User: How does a binder grip a surface crowded with acidic side chains, with only scattered nonpolar patches among them? That is the problem at this site on a cupin domain-containing protein from Halobacteria, and I am starting from an 81-residue minibinder.

Target: MPHQYTITQIRDLDREEAPKSGTAYGDLTAELGCTEIALRIWFLEPGDEITYHRETEQEELYYVIDGPGQMRIEGEAIEVPEDSVVRVPPESARQVFNDSPEGIHTWLIAGAPKDESEAEYIEL

Starting binder: SIDENMSPEEQLARIRELLERNGFNIELIAKKPFRDPAIQLMAAAAQGDPEALAELHRLAQEQGFASLEDLLKYYLNKYRQ

Predicted complex (target, then binder):
């Protein structure tokens, strides 16, 4: 029978380390069975970051759960207040990072389309 | 690019170059369990393991990829962040 919805709690997610950044995340895309949306929760310790990149198609939403968080968008480093949501269009270079001396930044990051988008990685 | 007509040694070197260029931490992946066994095989191949290369070719065929390069592109994109 087809499922109408799926529920999971973030505390029940296994955490993995991203092969590129080493940053810890939980894979909500797989856990919820998403078909169109990529969804991950990220736990950035001091010194952690996600790759600085842009996309050919994927629009992304960045929600900082535990913050304030830090982003780099089109070369500008900004502080994002806790409980803020940021929309980033595909072509804008972006990353999240944590260069504070202590404290974890927690980000929920969604992107669509999940497939048929390619990342362009940008050196800092 | 990785061409099946290359020697196994050339293919292994190209896999290492590809993973490093895309920022994968080969040593970390090789030391830790990873949910996706394809990533473990890619890291082992990048470290020079010809058996991992053979298994990657078999995996590409089993999963319906036209080539090893297509399999590698798929997983690099899947873990692009």
């Amino acid at each position: 029978m087809p499922h109408q919805y799926t529920i999971t709690q973030i505390r029940d997610l296994d955490r993995e380390e991203a092969p590129k950044s080493g940053t810890a995340y939980g894979d909500l895309t797989a856990e919820l069975g998403c078909t169109e949306i990529a969804l991950r929760i990220w736990f950035l310790e001091p010194g952690d970051e996600i790759t600085y990149h842009r996309e050919t198609e994927q629009e992304e939403l960045y929600y900082v759960i535990d913050g304030p968080g830090q982003m780099r968008i089109e070369g500008e480093a900004i502080e994002v207040p806790e409980d803020s949501v940021v929309r980033v269009p595909p072509e804008s270079a972006r990353q999240v990072f944590n260069d504070s001396p202590e404290g974890i930044h927690t980000w929920l990051i969604a992107g669509a389309p999940k497939d048929e988008s390619e990342a362009e990685y940008i050196e800092l | 690019s990785i061409d099946e007509n290359m020697s196994p040694e050339e293919q292994l070197a190209r896999i290492r170059e590809l993973l490093e260029r895309n920022g994968f931490n080969i040593e970390l992946i090789a030391k830790k369990p990873f949910r996706d066994p394809a990533i473990q095989l890619m890291a082992a191949a990048a470290q020079g393991d010809p058996e991992a290369l053979a298994e990657l070719h078999r995996l590409a065929q089993e999963q319906g990829f036209a080539s090893l390069e297509d399999l590698l592109k798929y997983y690099l994109n899947k873990y692009r962040q």

Expert: Carboxylates are costly to strip of water, so a binder generally has to offer them polar partners or leave them exposed while it covers the nonpolar patches. Every structure and binding outcome here is computed, with nothing measured. Each step is compared with the best design so far.

User: The first step is K32E. The binder's K32 lies against the target's E17 and forms a salt bridge with it.

Expert: Predicted affinity falls, and the variant has no reliable binding arrangement. The charge reversal probably replaces attraction to E17 with repulsion. The starting design stays.

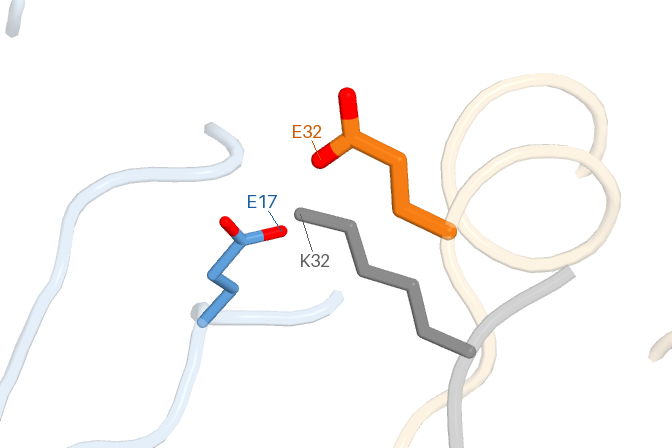
K32E beside the target's E17, with the old side chain gray, the new one orange and target residues blue. In every panel, a dashed line is a polar contact in that particular model; the text goes by what most predictions agree on, which may be fewer bonds.

User: What about N22Q? N22, in the binder's first helix, hydrogen-bonds through its backbone to the target's K20.

Expert: Predicted affinity is essentially unchanged. Q22 makes the same bond, and a backbone contact plausibly cares little about a slightly longer amide side chain. N22 is retained.

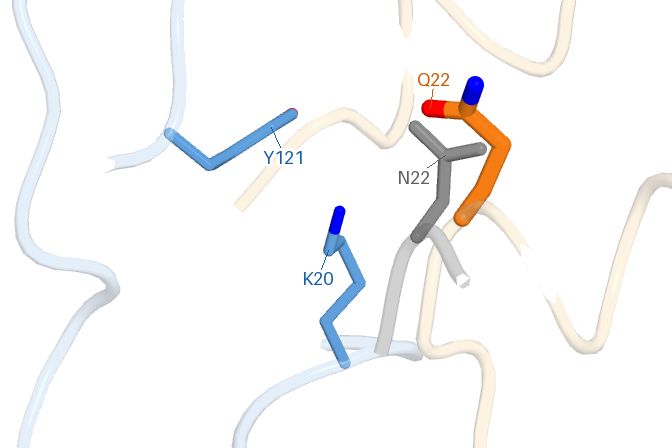
N22Q with the target's K20 and Y121.

User: Next come F34P and R80Y together. F34 rests on the target's P19. R80 forms a salt bridge with the target's E55, hydrogen-bonds to Q58, touches A119, and bonds through its backbone to T51 and Y121.

Expert: The pair lowers predicted affinity and leaves the placement uncertain. Proline removes an aromatic ring and constrains the loop, while tyrosine cannot supply the charge for E55. Either could be responsible, and neither is kept.

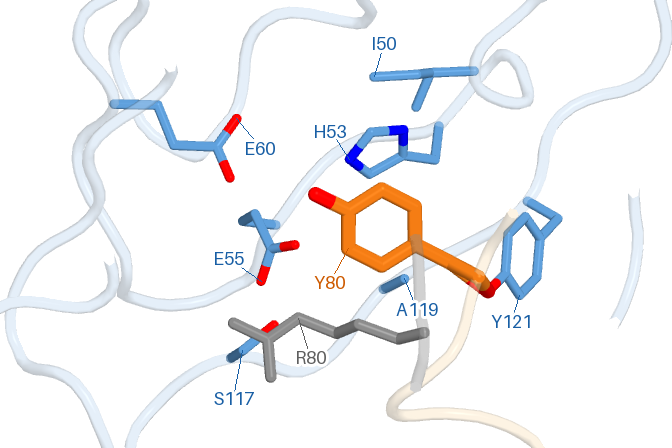
R80Y among target residues including H53, E55, A119 and Y121.

User: And F24E? This binder loop residue leans on the target's P19 and K20.

Expert: Predicted affinity falls, with no dependable model of the complex. Glutamate might seem a partner for K20, but it puts a charge against the nonpolar ring of P19, which likely prefers a hydrophobic neighbor.

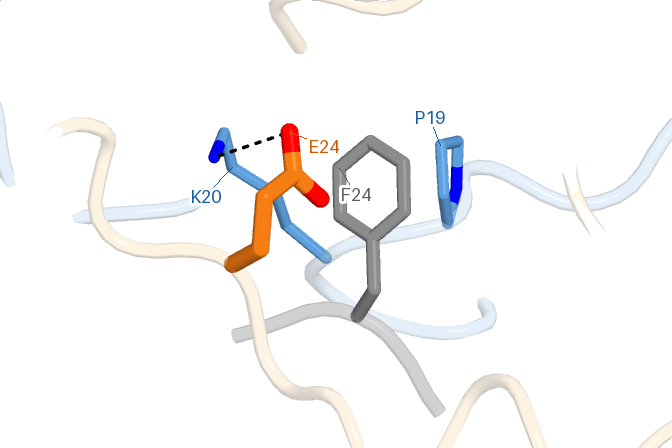
F24E next to the target's P19 and K20.

User: What does R80Q do alone, given the arginine's links to the target's E55, Q58, A119, T51 and Y121?

Expert: It brings predicted affinity down, and the binding mode is unresolved. Glutamine can hydrogen-bond but is shorter and neutral. Losing the salt bridge to E55 is a reasonable explanation, and would apply to the earlier tyrosine too.

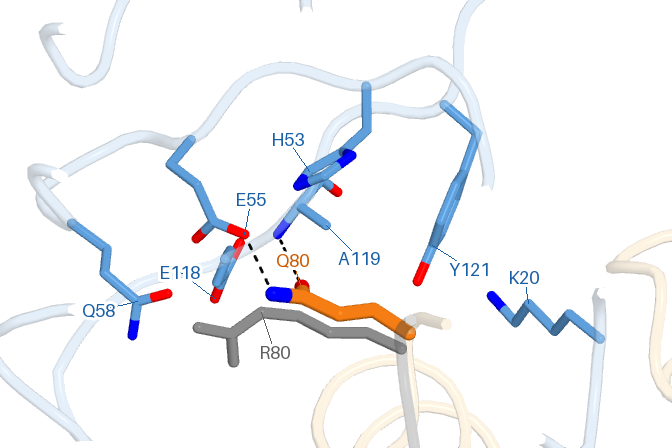
R80Q with target residues including E55, Q58, A119 and Y121.

User: Now F24M with K32N. F24 covers the target's P19 and K20, and K32 pairs with E17.

Expert: Predicted affinity rises, and this becomes the best design so far. M24 still covers P19 and K20, N32 only grazes E17, and the binder's R35 gains contact with the target's A30. Flexible, nonpolar methionine may fit the patch well, though the credit cannot be divided between the substitutions. The salt bridge at 32 is evidently dispensable here, suggesting that the earlier glutamate suffered from its negative charge.

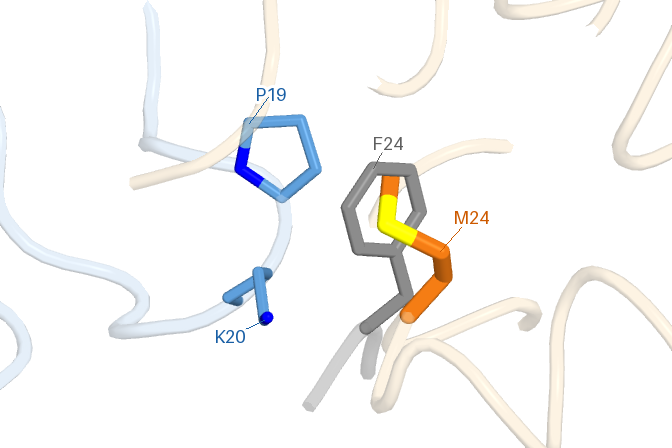
F24M against the target's P19 and K20.

User: With those carried forward, what about Y79L? Y79, in the binder's last helix, also contacts the target's P19.

Expert: Predicted affinity falls sharply, and no trustworthy arrangement emerges. Aromatic faces sit well against proline rings, and leucine may lack the reach and flat surface needed from this helix.

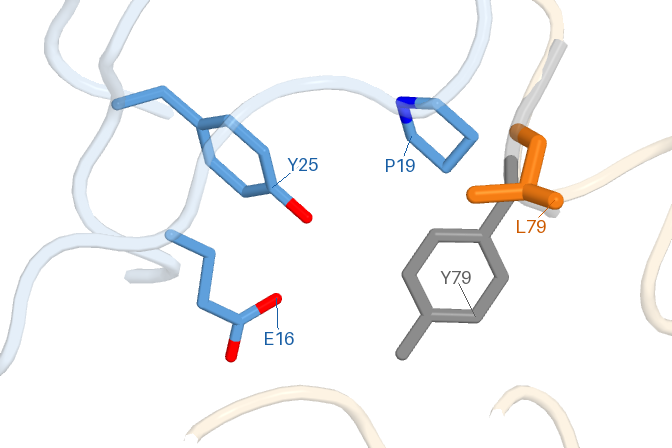
Y79L laid onto the earlier design's pose, near the target's E16, P19 and Y25.

User: The next step is R35K. The binder's R35 now forms a salt bridge with the target's E31, touches A30, and hydrogen-bonds through its backbone to E16.

Expert: There is a large fall in predicted affinity, and the binder's position becomes doubtful. Lysine preserves the charge, so charge alone seems insufficient. Arginine's longer reach and broad guanidinium group may be needed to engage E31 while lying against A30.

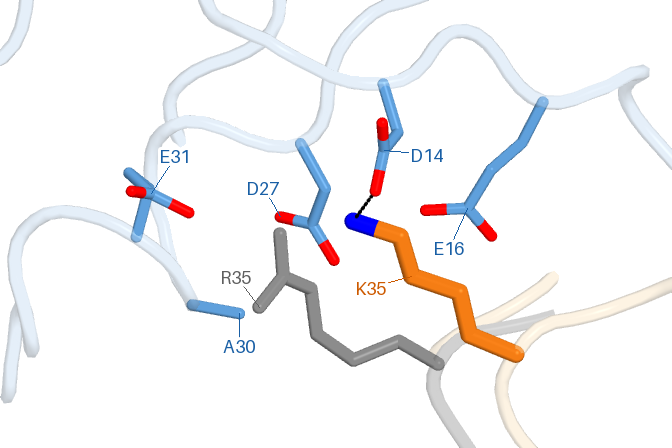
R35K with target residues including E16, A30 and E31.

User: How about F34Y, at the binder phenylalanine resting on the target's P19?

Expert: Predicted affinity rises. Y34 keeps the P19 contact, also lies against the target's E16, and hydrogen-bonds to the backbone of E17. The added hydroxyl probably anchors the ring without sacrificing its nonpolar contact. Y34 joins the best design so far.

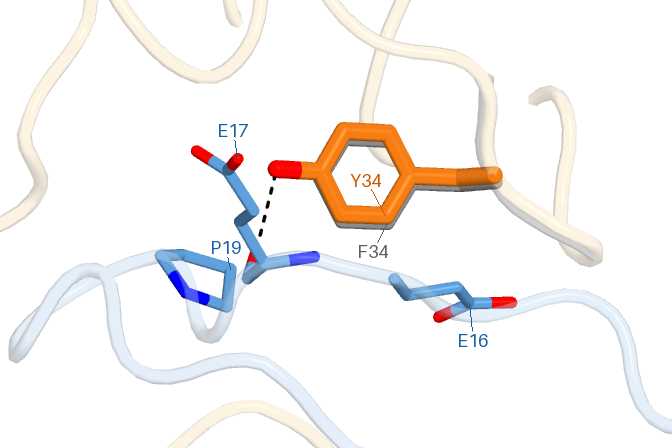
F34Y beside the target's E16, E17 and P19.

User: Then N25L. The binder's N25 makes a backbone-to-backbone hydrogen bond with the target's P19.

Expert: Predicted affinity falls steeply, without a credible bound model. The contact does not explain this, since leucine has the same backbone groups. Asparagine may support a loop conformation that leucine disfavors, but that is conjecture.

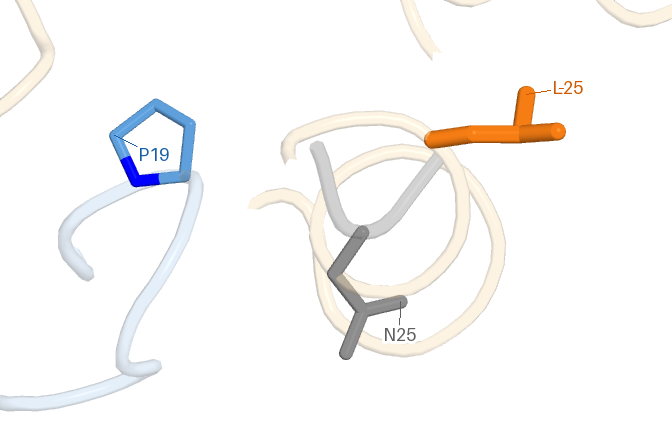
N25L laid onto the earlier design's pose, by the target's P19.

User: What happens with Q81T? In the best design so far, the binder's terminal Q81 touches the target's W42 and I50, hydrogen-bonds to T51 and H53, and bonds through its backbone to S21.

Expert: Predicted affinity goes up, so T81 is carried forward. It nestles against I50 and H53, giving up the W42 contact and those hydrogen bonds. The contacts alone do not account for the gain. Perhaps a compact side chain loses less freedom on binding, and the glutamine's bonds barely repaid the cost of shedding water.

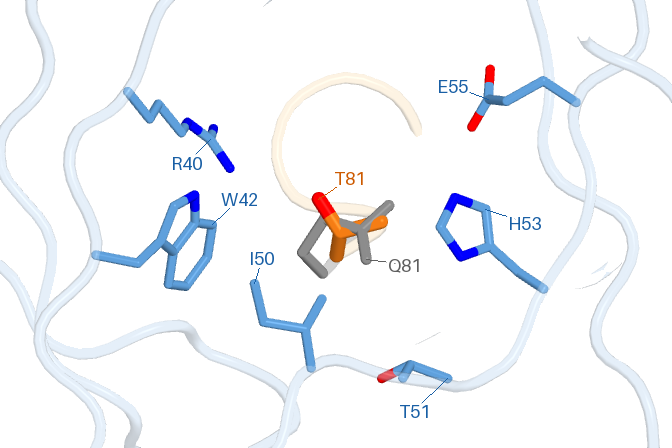
Q81T among target residues including W42, I50, T51 and H53.

User: And Y34W? The tyrosine touches the target's E16 and P19 and bonds to the E17 backbone.

Expert: A large fall in predicted affinity follows. W34 contacts E17 and P19 but loses the hydrogen bond. Elsewhere, the binder's L28 gains contact with the target's G22, N32 hydrogen-bonds to E17, and R35 trades its backbone bond to E16 for a salt bridge with it. The bulkier ring seems to rearrange the loop, and the new contacts do not compensate. Y34 stays.

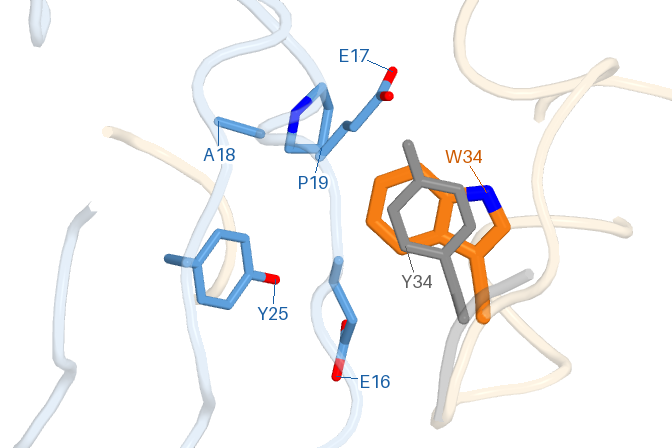
Y34W with target residues including E16, E17 and P19.

User: Suppose Y34V is combined with Y79Q. Both binder tyrosines contact the target's P19, and Y34 also engages E16 and E17.

Expert: Together they send predicted affinity far down, leaving no convincing placement. Removing both rings from around P19 is a likely cause, consistent with Y79L, though their separate effects are unknown.

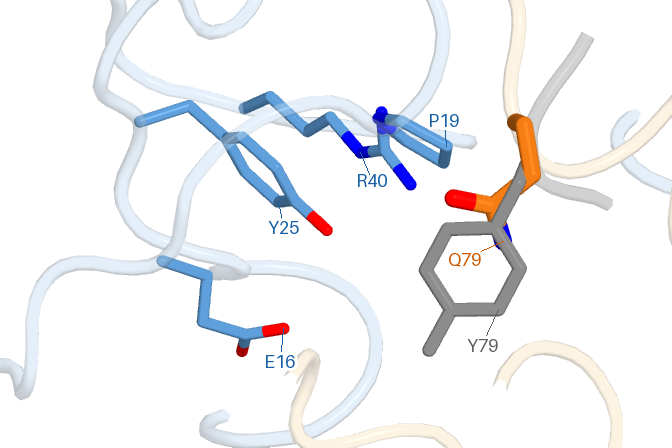
Y79Q near the target's E16, P19, Y25 and R40.

User: What about L28Q with N77G? The binder's L28 lies against the target's E17, and N77 hydrogen-bonds to the backbone of the target's S117.

Expert: Predicted affinity falls heavily, and the complex is poorly defined. Glutamine makes a nonpolar contact polar, while glycine removes the bonding side chain and may loosen the last helix. This step cannot tell those apart.

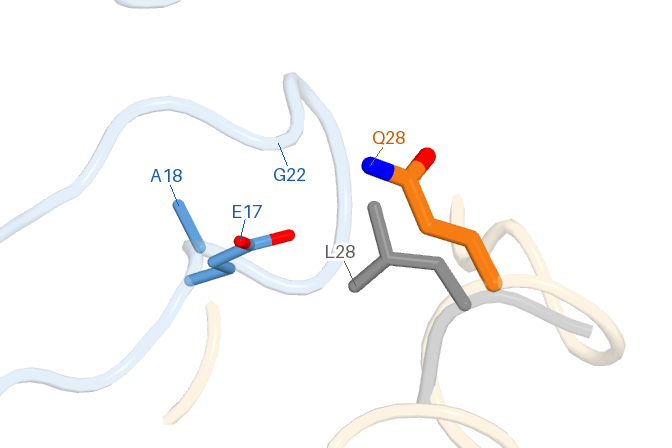
L28Q laid onto the earlier design's pose, with the target's E17, A18 and G22.

User: Now P33N. This binder proline only brushes the target's E16.

Expert: The fall in predicted affinity is large, and the docking is uncertain. So faint a contact hardly explains it. Proline may instead stiffen the loop that presents Y34 and R35.

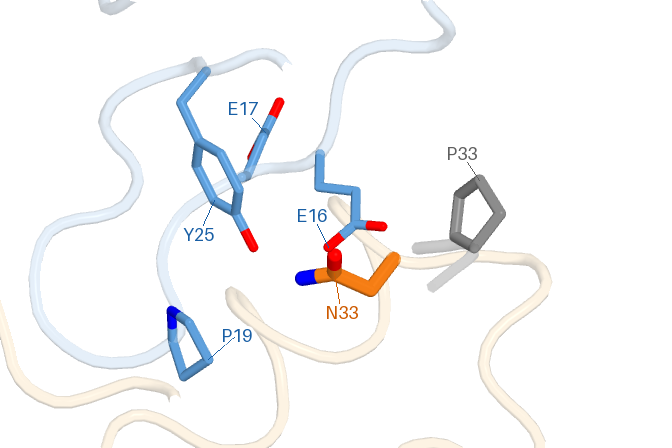
P33N laid onto the earlier design's pose, near the target's E16, E17, P19 and Y25.

User: Take M24Y with R35A. M24 covers the target's P19 and K20, while R35 engages E16, A30 and E31.

Expert: Predicted affinity falls markedly, with no well-supported binding mode. Alanine cannot reach E31, which fits the sensitivity seen with R35K. Tyrosine might also fit poorly at 24, but it is not tested alone.

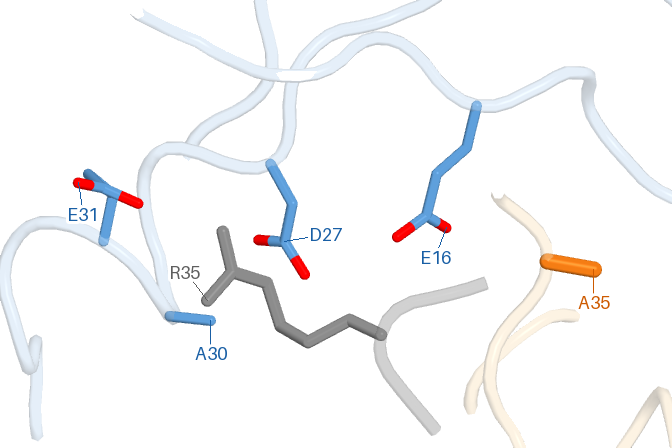
R35A laid onto the earlier design's pose, with the target's E16, D27, A30 and E31.

User: And I29V with I39E? The binder's I29 sits against the target's P19, and I39 just grazes it.

Expert: Predicted affinity falls a long way, and the placement is again unreliable. Valine may leave a gap beside P19, and glutamate brings charge toward that nonpolar patch and an acidic target. Either might also disturb the binder's own helix packing.

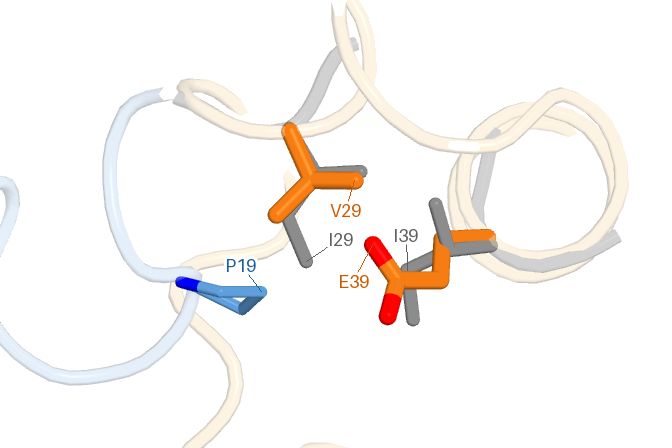
I29V and I39E laid onto the earlier design's pose, around the target's P19.

User: Which design comes out best overall?

Expert: The one carrying F24M, K32N, F34Y and Q81T. Its predicted affinity is far above that of the start, and its interface is modelled with confidence.

Final binder: SIDENMSPEEQLARIRELLERNGMNIELIAKNPYRDPAIQLMAAAAQGDPEALAELHRLAQEQGFASLEDLLKYYLNKYRT

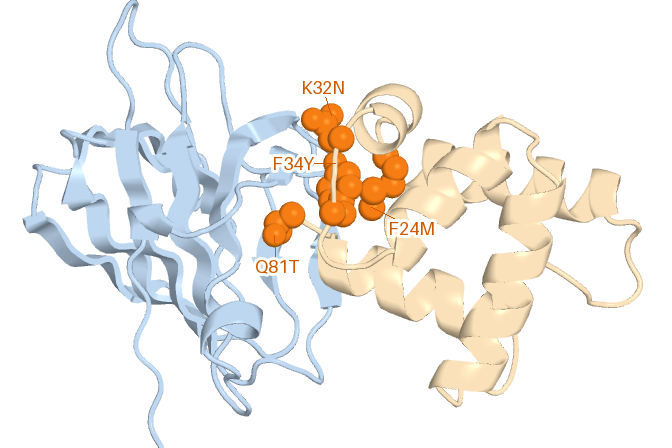
The whole final complex, with the target pale blue, the binder pale orange and side chains that differ from the start as orange spheres.

User: So what does this target want from a binder?

Expert: The predictions favor a nonpolar enclosure around the target's P19, formed by the binder's M24, I29, Y34 and Y79. Tyrosine suits 34 best of the residues tried, apparently because it also bonds to the target's E17 backbone, and it is preferred over leucine at 79. Arginines are favored at 35 and 80, facing the target's E31 and E55, while a neutral residue serves at 32 and compact threonine suits 81, against the target's I50 and H53.

The binder's N25 and P33 are worth preserving, possibly for loop shape. L28 and N77 also contact the target, but the evidence for them, as for I29, comes only from paired substitutions. The backbone contact at 22 tolerates either amide. The predictions argue against glutamate at 24 or 32, tryptophan at 34, glutamine at 80, and treating lysine as a stand-in for arginine at 35.